Client: The target is D-ribose pyranase from the Terrabacteria group.

Target sequence: MLKTGILNPDLLDGLARLGHTDTVVIADCGLPLPAGARVVDLTLVRGVPTFEQVLRAVGEAIVVESVTIADEARGTAPERLVAEALSDAPVQSVSHERLKQQLPHAKLIVRTGEATPYANAILRCGVDF

Starting binder: SNNMTRKERYDLILAMYMAAMEALRQEWEKYRKKYENELKSGKISKKEYERKMAALKAKLRAIKREILRALKILIQ

Computed backbone of the complex, before any changes:
């Protein structure tokens, strides 16, 4: 059972189905998403919800073992936000193109309204000890 | 060659971290299955099962904490 402040039932269902080593993607509003992916689309308008808001809500709901971001996001706000919100999870980066190649493997993709380029994070789930 | 470097060292440390976490996961699965089988077969009571599971979780949590501490030291 997840302990969380999240109210969205589709998001709660998606998160509840995650096991260790599954991945969840927090995606900006423009990331091309693969066909057949499980997507929870939270967009309201451009910029809402932000990457930060969704990252913090999801990070509080699950155990995150590691994070992958795009090389292009290094030195930018998305990297700082990931490090702050998920301080126990090491962060690695790959090219944006390689990050997109990993999307079909994700168990859940959460679309945000974030308009900042490269504001995407792949969260690998760990075991709650 | 000598510029195998901050990124390459970080990648190695991350690989070691991921291997350590996998070892913890395997230990968890091994004993979780063992205790579940003992409960199902009646070898231990529900109360004994819960005690064993709590002890296992506490042990693995302590080891995980040490792995995270080591990771933070190594990536400084």
């Amino acid at each position: 059972m997840l302990k969380t402040g999240i109210l969205n039932p589709d998001l709660l269902d998606g998160l509840a189905r995650l096991g260790h080593t599954d991945t969840v993607v927090i995606a900006d509003c423009g990331l091309p998403l693969p066909a057949g992916a499980r997507v929870v689309d939270l967009t309201l308008v451009r910029g809402v919800p932000t990457f930060e808001q969704v990252l913090r809500a999801v990070g509080e709901a699950i155990v995150v073992e590691s994070v992958t971001i795009a090389d292009e996001a290094r030195g930018t706000a998305p990297e700082r936000l990931v490090a702050e919100a998920l301080s126990d999870a090491p962060v690695q980066s790959v090219s944006h193109e390689r990050l997109k190649q990993q999307l079909p493997h994700a168990k859940l993709i959460v679309r945000t309204g974030e308009a900042t380029p490269y504001a995407n994070a792949i969260l690998r789930c760990g075991v709650d000890f | 060659s000598n510029n195998m470097t901050r990124k390459e060292r970080y990648d190695l440390i991350l690989a070691m971290y991921m291997a350590a976490m996998e070892a913890l996961r395997q230990e968890w699965e091994k004993y979780r299955k063992k205790y579940e089988n003992e409960l199902k077969s009646g070898k231990i009571s529900k109360k004994e099962y819960e005690r064993k599971m709590a002890a296992l979780k506490a042990k693995l949590r302590a080891i995980k904490r040490e792995i995270l501490r080591a990771l933070k030291i190594l990536i400084q």

Consultant: Every structure and binding outcome here is predicted rather than measured.

Client: The first candidate is K64M, in binder helix 2. The lysine hydrogen-bonds to the target's V127 backbone and rests against its F129. Is the replacement favourable or unfavourable?

Consultant: Strongly unfavourable, by prediction. The binder cannot be placed reliably, so its new contacts are unknown. Losing the lysine's amino group may be responsible.

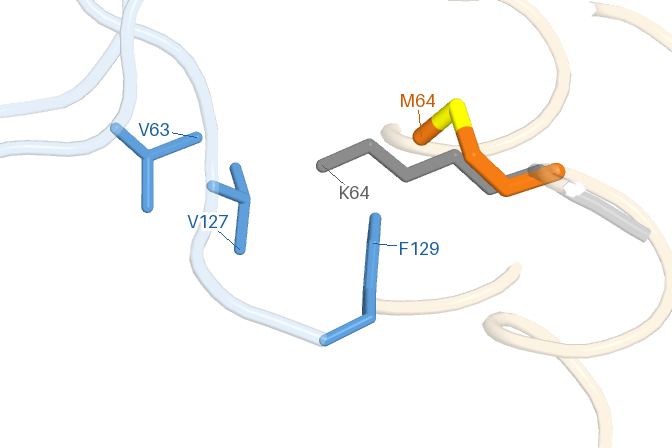
K64M overlaid on the earlier pose, with the old side chain gray, the new one orange, and target V63, V127 and F129 blue. Throughout, dashed lines are the polar contacts of just the one model drawn; a bond that most other predictions lack is treated as absent in the text.

Client: Binder L60, in helix 2, also touches target F129. Is L60M an upgrade?

Consultant: Yes, a predicted upgrade, and it enters the working design. Methionine keeps that contact, and its flexible chain may fit the ring better.

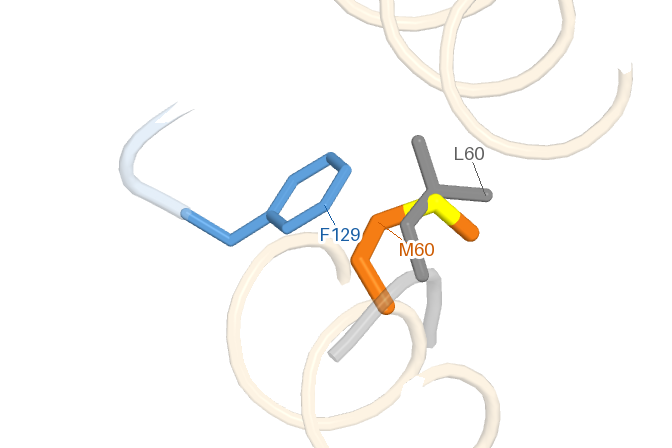
L60M beside target F129.

Client: In helix 1, R25 lies against target H20 and V127, hydrogen-bonding to the histidine. Should R25F be considered a downgrade?

Consultant: No, a computed upgrade, so the working design takes it too. Phenylalanine touches both residues without the hydrogen bond, suggesting that this patch rewards a broad nonpolar surface.

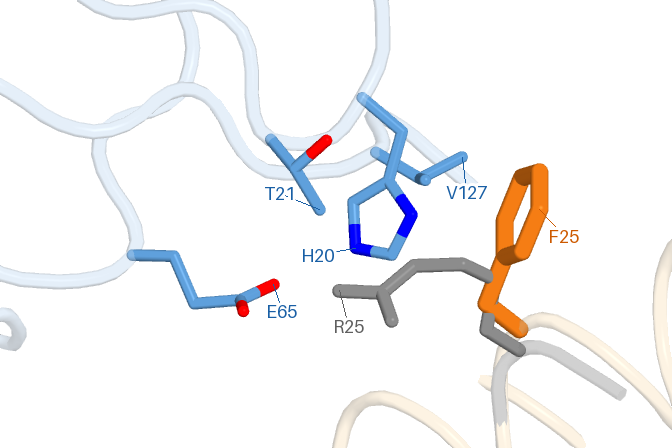
R25F with target H20, T21, E65 and V127.

Client: K57, in helix 2, leans on target F129. Is the K57M candidate a poorer binder than the working design?

Consultant: Yes, far poorer in the prediction. Methionine still meets F129, but the binder shifts, and its Y17 and M21 stop packing against target E65. The charge may help set the orientation.

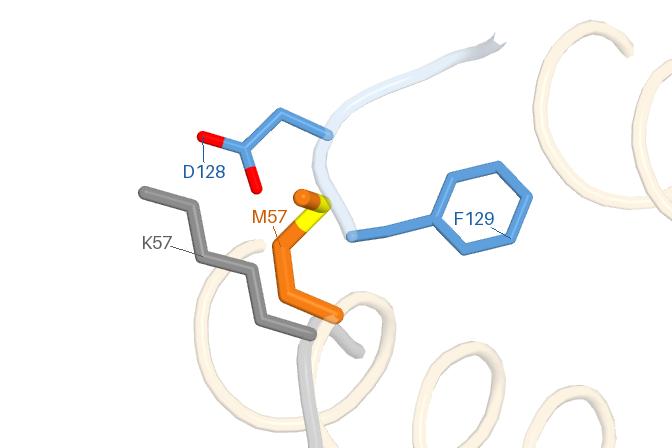
K57M near target D128 and F129.

Client: L14, in helix 1, contacts target P90 and Q92. Would dropping L14F mean missing a better binder?

Consultant: Yes, it is expected to bind better, and it joins the working design. The ring keeps both contacts and adds target S66 and V91. That wider coverage probably outweighs binder Y17's lost packing against target E65.

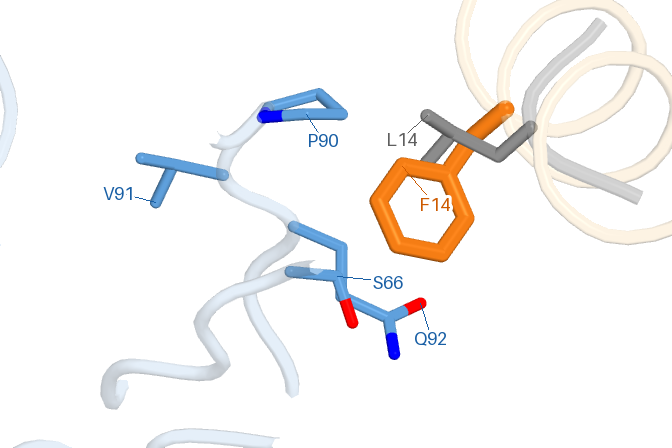
L14F among target S66, P90, V91 and Q92.

Client: W28, in helix 1, sits against target F129. Is W28V favourable or unfavourable?

Consultant: Very unfavourable, as modelled. Valine still reaches F129, but probably encloses it much less fully than tryptophan does.

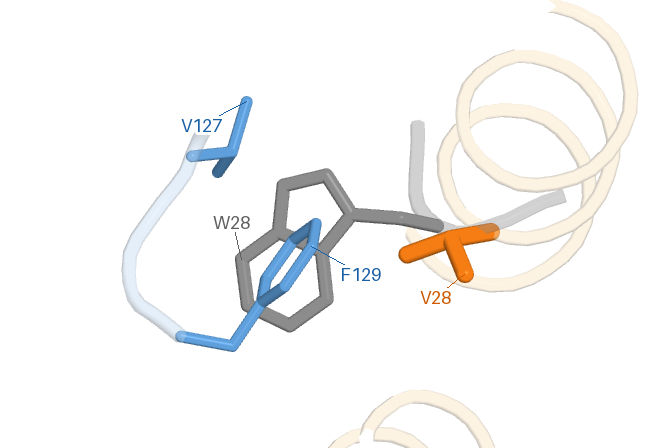
W28V with target V127 and F129.

Client: Back in helix 1, F14 spans target S66, P90, V91 and Q92. Is F14T an upgrade?

Consultant: No, a large predicted downgrade. Threonine reaches only P90 and Q92, and binder M21 loses target E65, although binder K72 gains a salt bridge to target D88. A small polar group seems to cover this patch poorly.

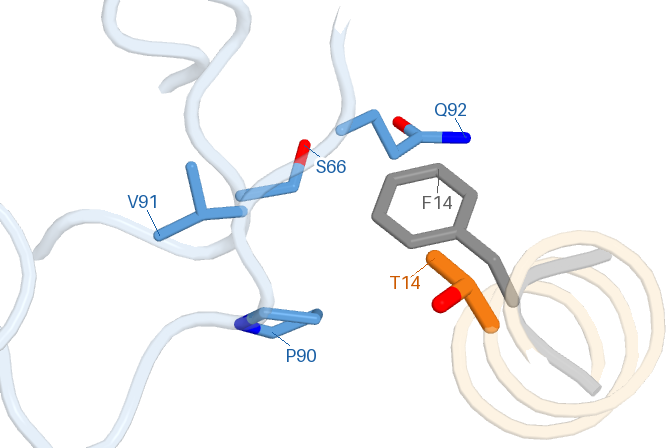
F14T among target S66, P90, V91 and Q92.

Client: In the working design, K64 on helix 2 touches target F129. Should K64S count as a downgrade?

Consultant: Yes, a computed downgrade. Serine only grazes F129 and the binder shifts, probably because the side chain is too short.

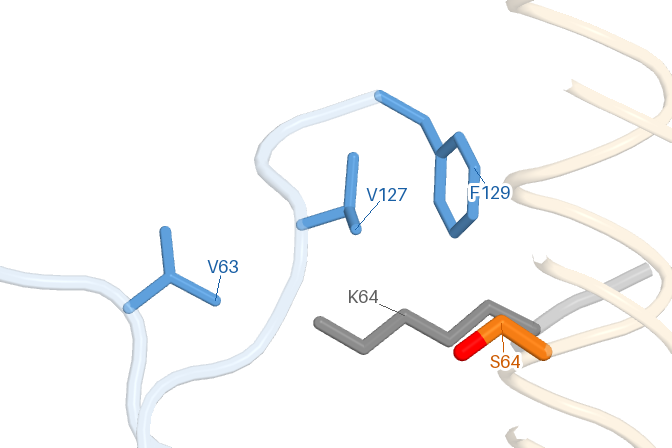
K64S near target V63, V127 and F129.

Client: L68, in helix 2, rests on target D88. Does L68H make a poorer binder?

Consultant: No, predicted binding is about equivalent, so L68 stays. Histidine keeps the contact, and binder Y17 regains packing against target E65. The position appears to tolerate some polarity.

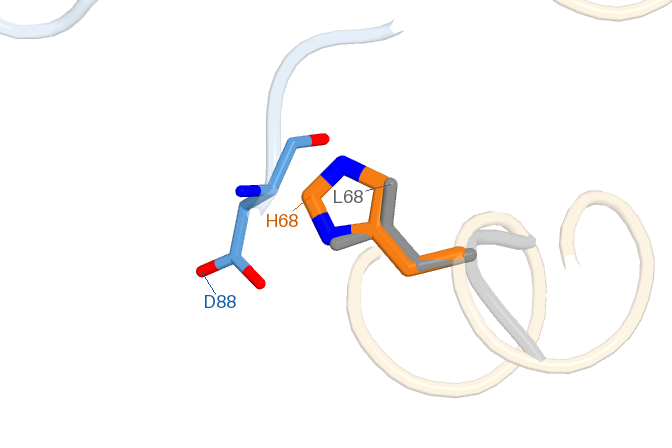
L68H beside target D88.

Client: K64I also replaces the helix 2 lysine that touches target F129. Would dropping it mean missing a better binder?

Consultant: No, drop it; modelled binding falls steeply. Isoleucine meets F129, but binder L24 loses that residue and binder M21 loses target E65. With methionine and serine also faring worse, the site probably needs lysine's combination of reach and charge.

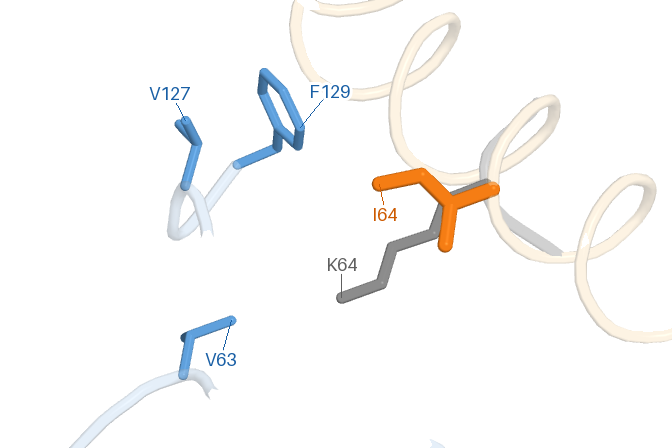
K64I near target V63, V127 and F129.

Client: F25, in helix 1, covers target H20 and V127. Is F25Q favourable or unfavourable?

Consultant: The prediction is strongly unfavourable. Glutamine touches both, but binder M21 loses target E65. Phenylalanine outranks arginine and glutamine alike, which suggests a preference for aromatic or nonpolar packing.

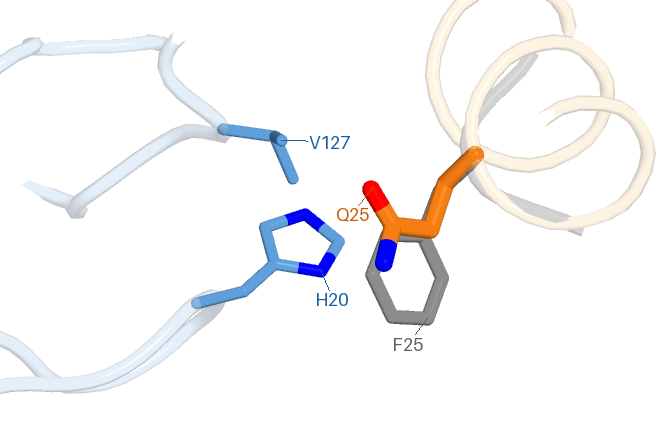
F25Q with target H20 and V127.

Client: Y10, in helix 1, lies against target V91 and hydrogen-bonds to its backbone. Is Y10L an upgrade?

Consultant: No, more of a sidegrade in the prediction, and Y10 stays. Leucine makes no lasting target contact, so the tyrosine's interactions may contribute little.

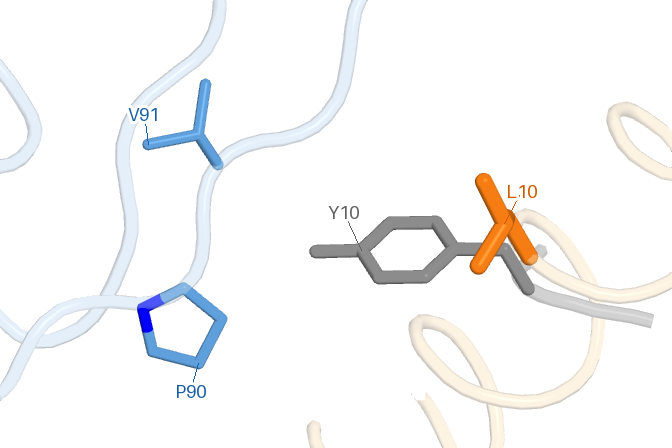
Y10L near target P90 and V91.

Client: M21, in helix 1, contacts target E65. Should M21H be considered a downgrade?

Consultant: Yes, a large one, as computed. Histidine still touches E65, and binder R61 gains a salt bridge to target D128. However, binder Y10 and M18 lose target V91 and R124, respectively. The rigid ring may disturb how helix 1 sits.

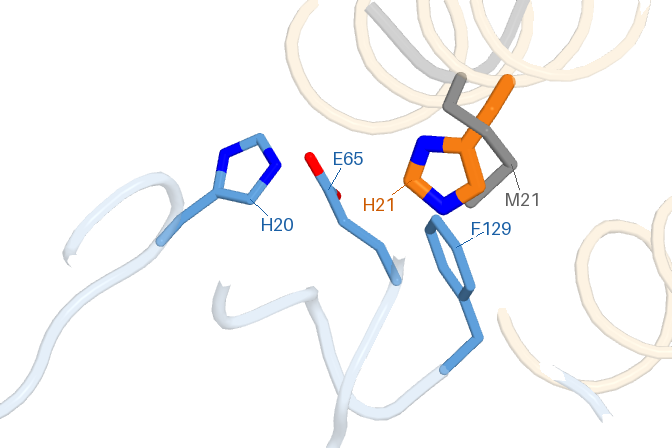
M21H with target H20, E65 and F129.

Client: Returning to K57, against target F129 in the working design, does K57W make a poorer binder?

Consultant: Yes, it is predicted to be poorer. Tryptophan touches target D128 as well as F129, and binder Y17 regains packing against target E65, so the contacts don't explain the decline. Like K57M, it removes a positive charge that may suit this acidic neighbourhood.

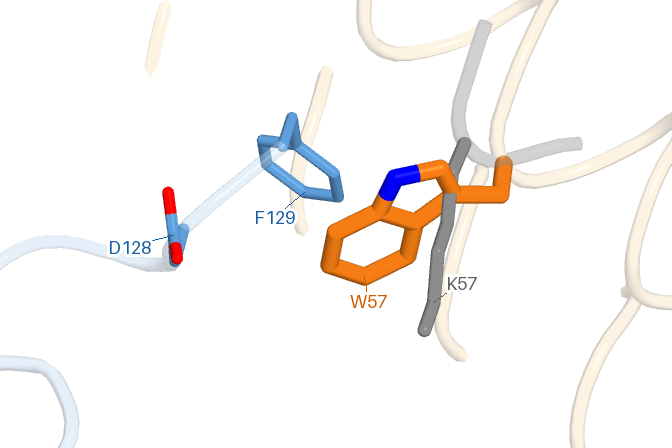
K57W near target D128 and F129.

Client: M18, in helix 1, lies against target R124. Would dropping M18N mean missing a better binder?

Consultant: No, drop it; expected binding declines. Asparagine hardly reaches R124. Binder Y10, F14 and L68 lose packing against target V91, S66 and D88, respectively, while binder Y17 and L68 gain it against target E65 and P90. That rearrangement may be the cost.

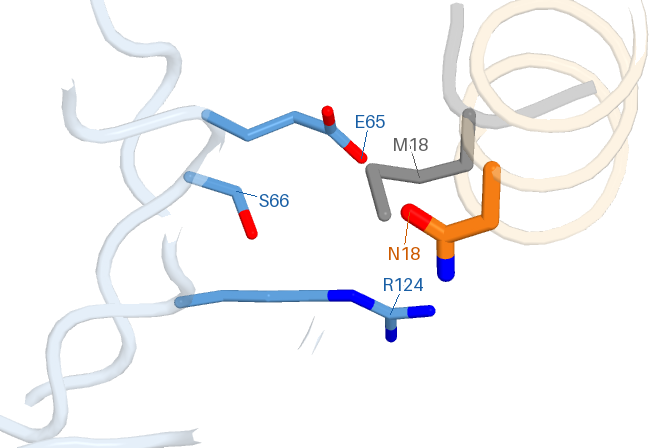
M18N with target E65, S66 and R124.

Client: M18T replaces the same methionine beside target R124. Is it favourable or unfavourable?

Consultant: Neither; it looks neutral in the prediction, so M18 stays. Threonine also only brushes R124, and binder Y17 regains packing against target E65. The R124 contact therefore seems dispensable, and asparagine's penalty more likely comes from its wider effects.

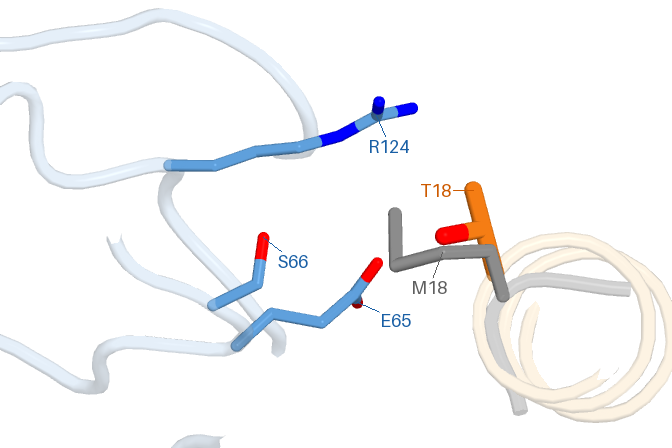
M18T with target E65, S66 and R124.

Client: Which design comes out best overall?

Consultant: The one carrying L60M, R25F and L14F. It is predicted to bind far better than the start, with a confidently modelled interface.

Its sequence: SNNMTRKERYDLIFAMYMAAMEALFQEWEKYRKKYENELKSGKISKKEYERKMAALKAKMRAIKREILRALKILIQ

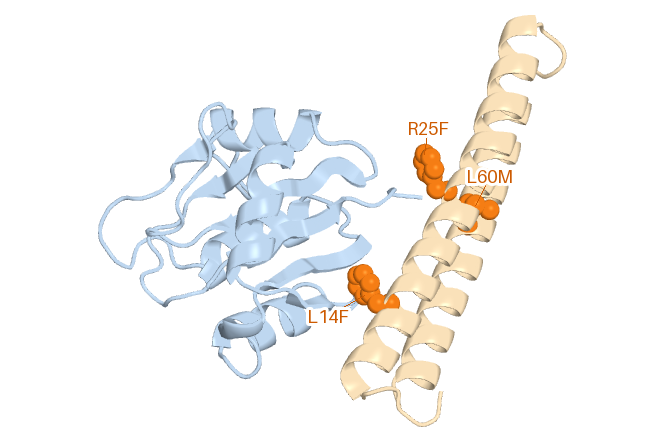
The final complex, with the target pale blue, the binder pale orange, and the L14F, R25F and L60M side chains as orange spheres.

Client: What does this target want from a binder?

Consultant: The predictions favor aromatic side chains along helix 1: F14 over target S66 and P90 through Q92, F25 against target H20 and V127, and W28 against target F129. Around F129, they also prefer methionine to leucine at binder position 60, and lysines at 57 and 64. Against target E65, flexible M21 does much better than histidine.

Binder Y17 and R61 hydrogen-bond to the backbone of target E65 and F129, respectively, though no candidate tests them. Binder positions 10, 18 and 68 look more forgiving, accepting leucine, threonine and histidine in that order.

The predictions argue against shrinking binder F14 or W28, removing the charge at 57 or 64, and placing glutamine at 25 or asparagine at 18, even when the replacement brings a new contact elsewhere.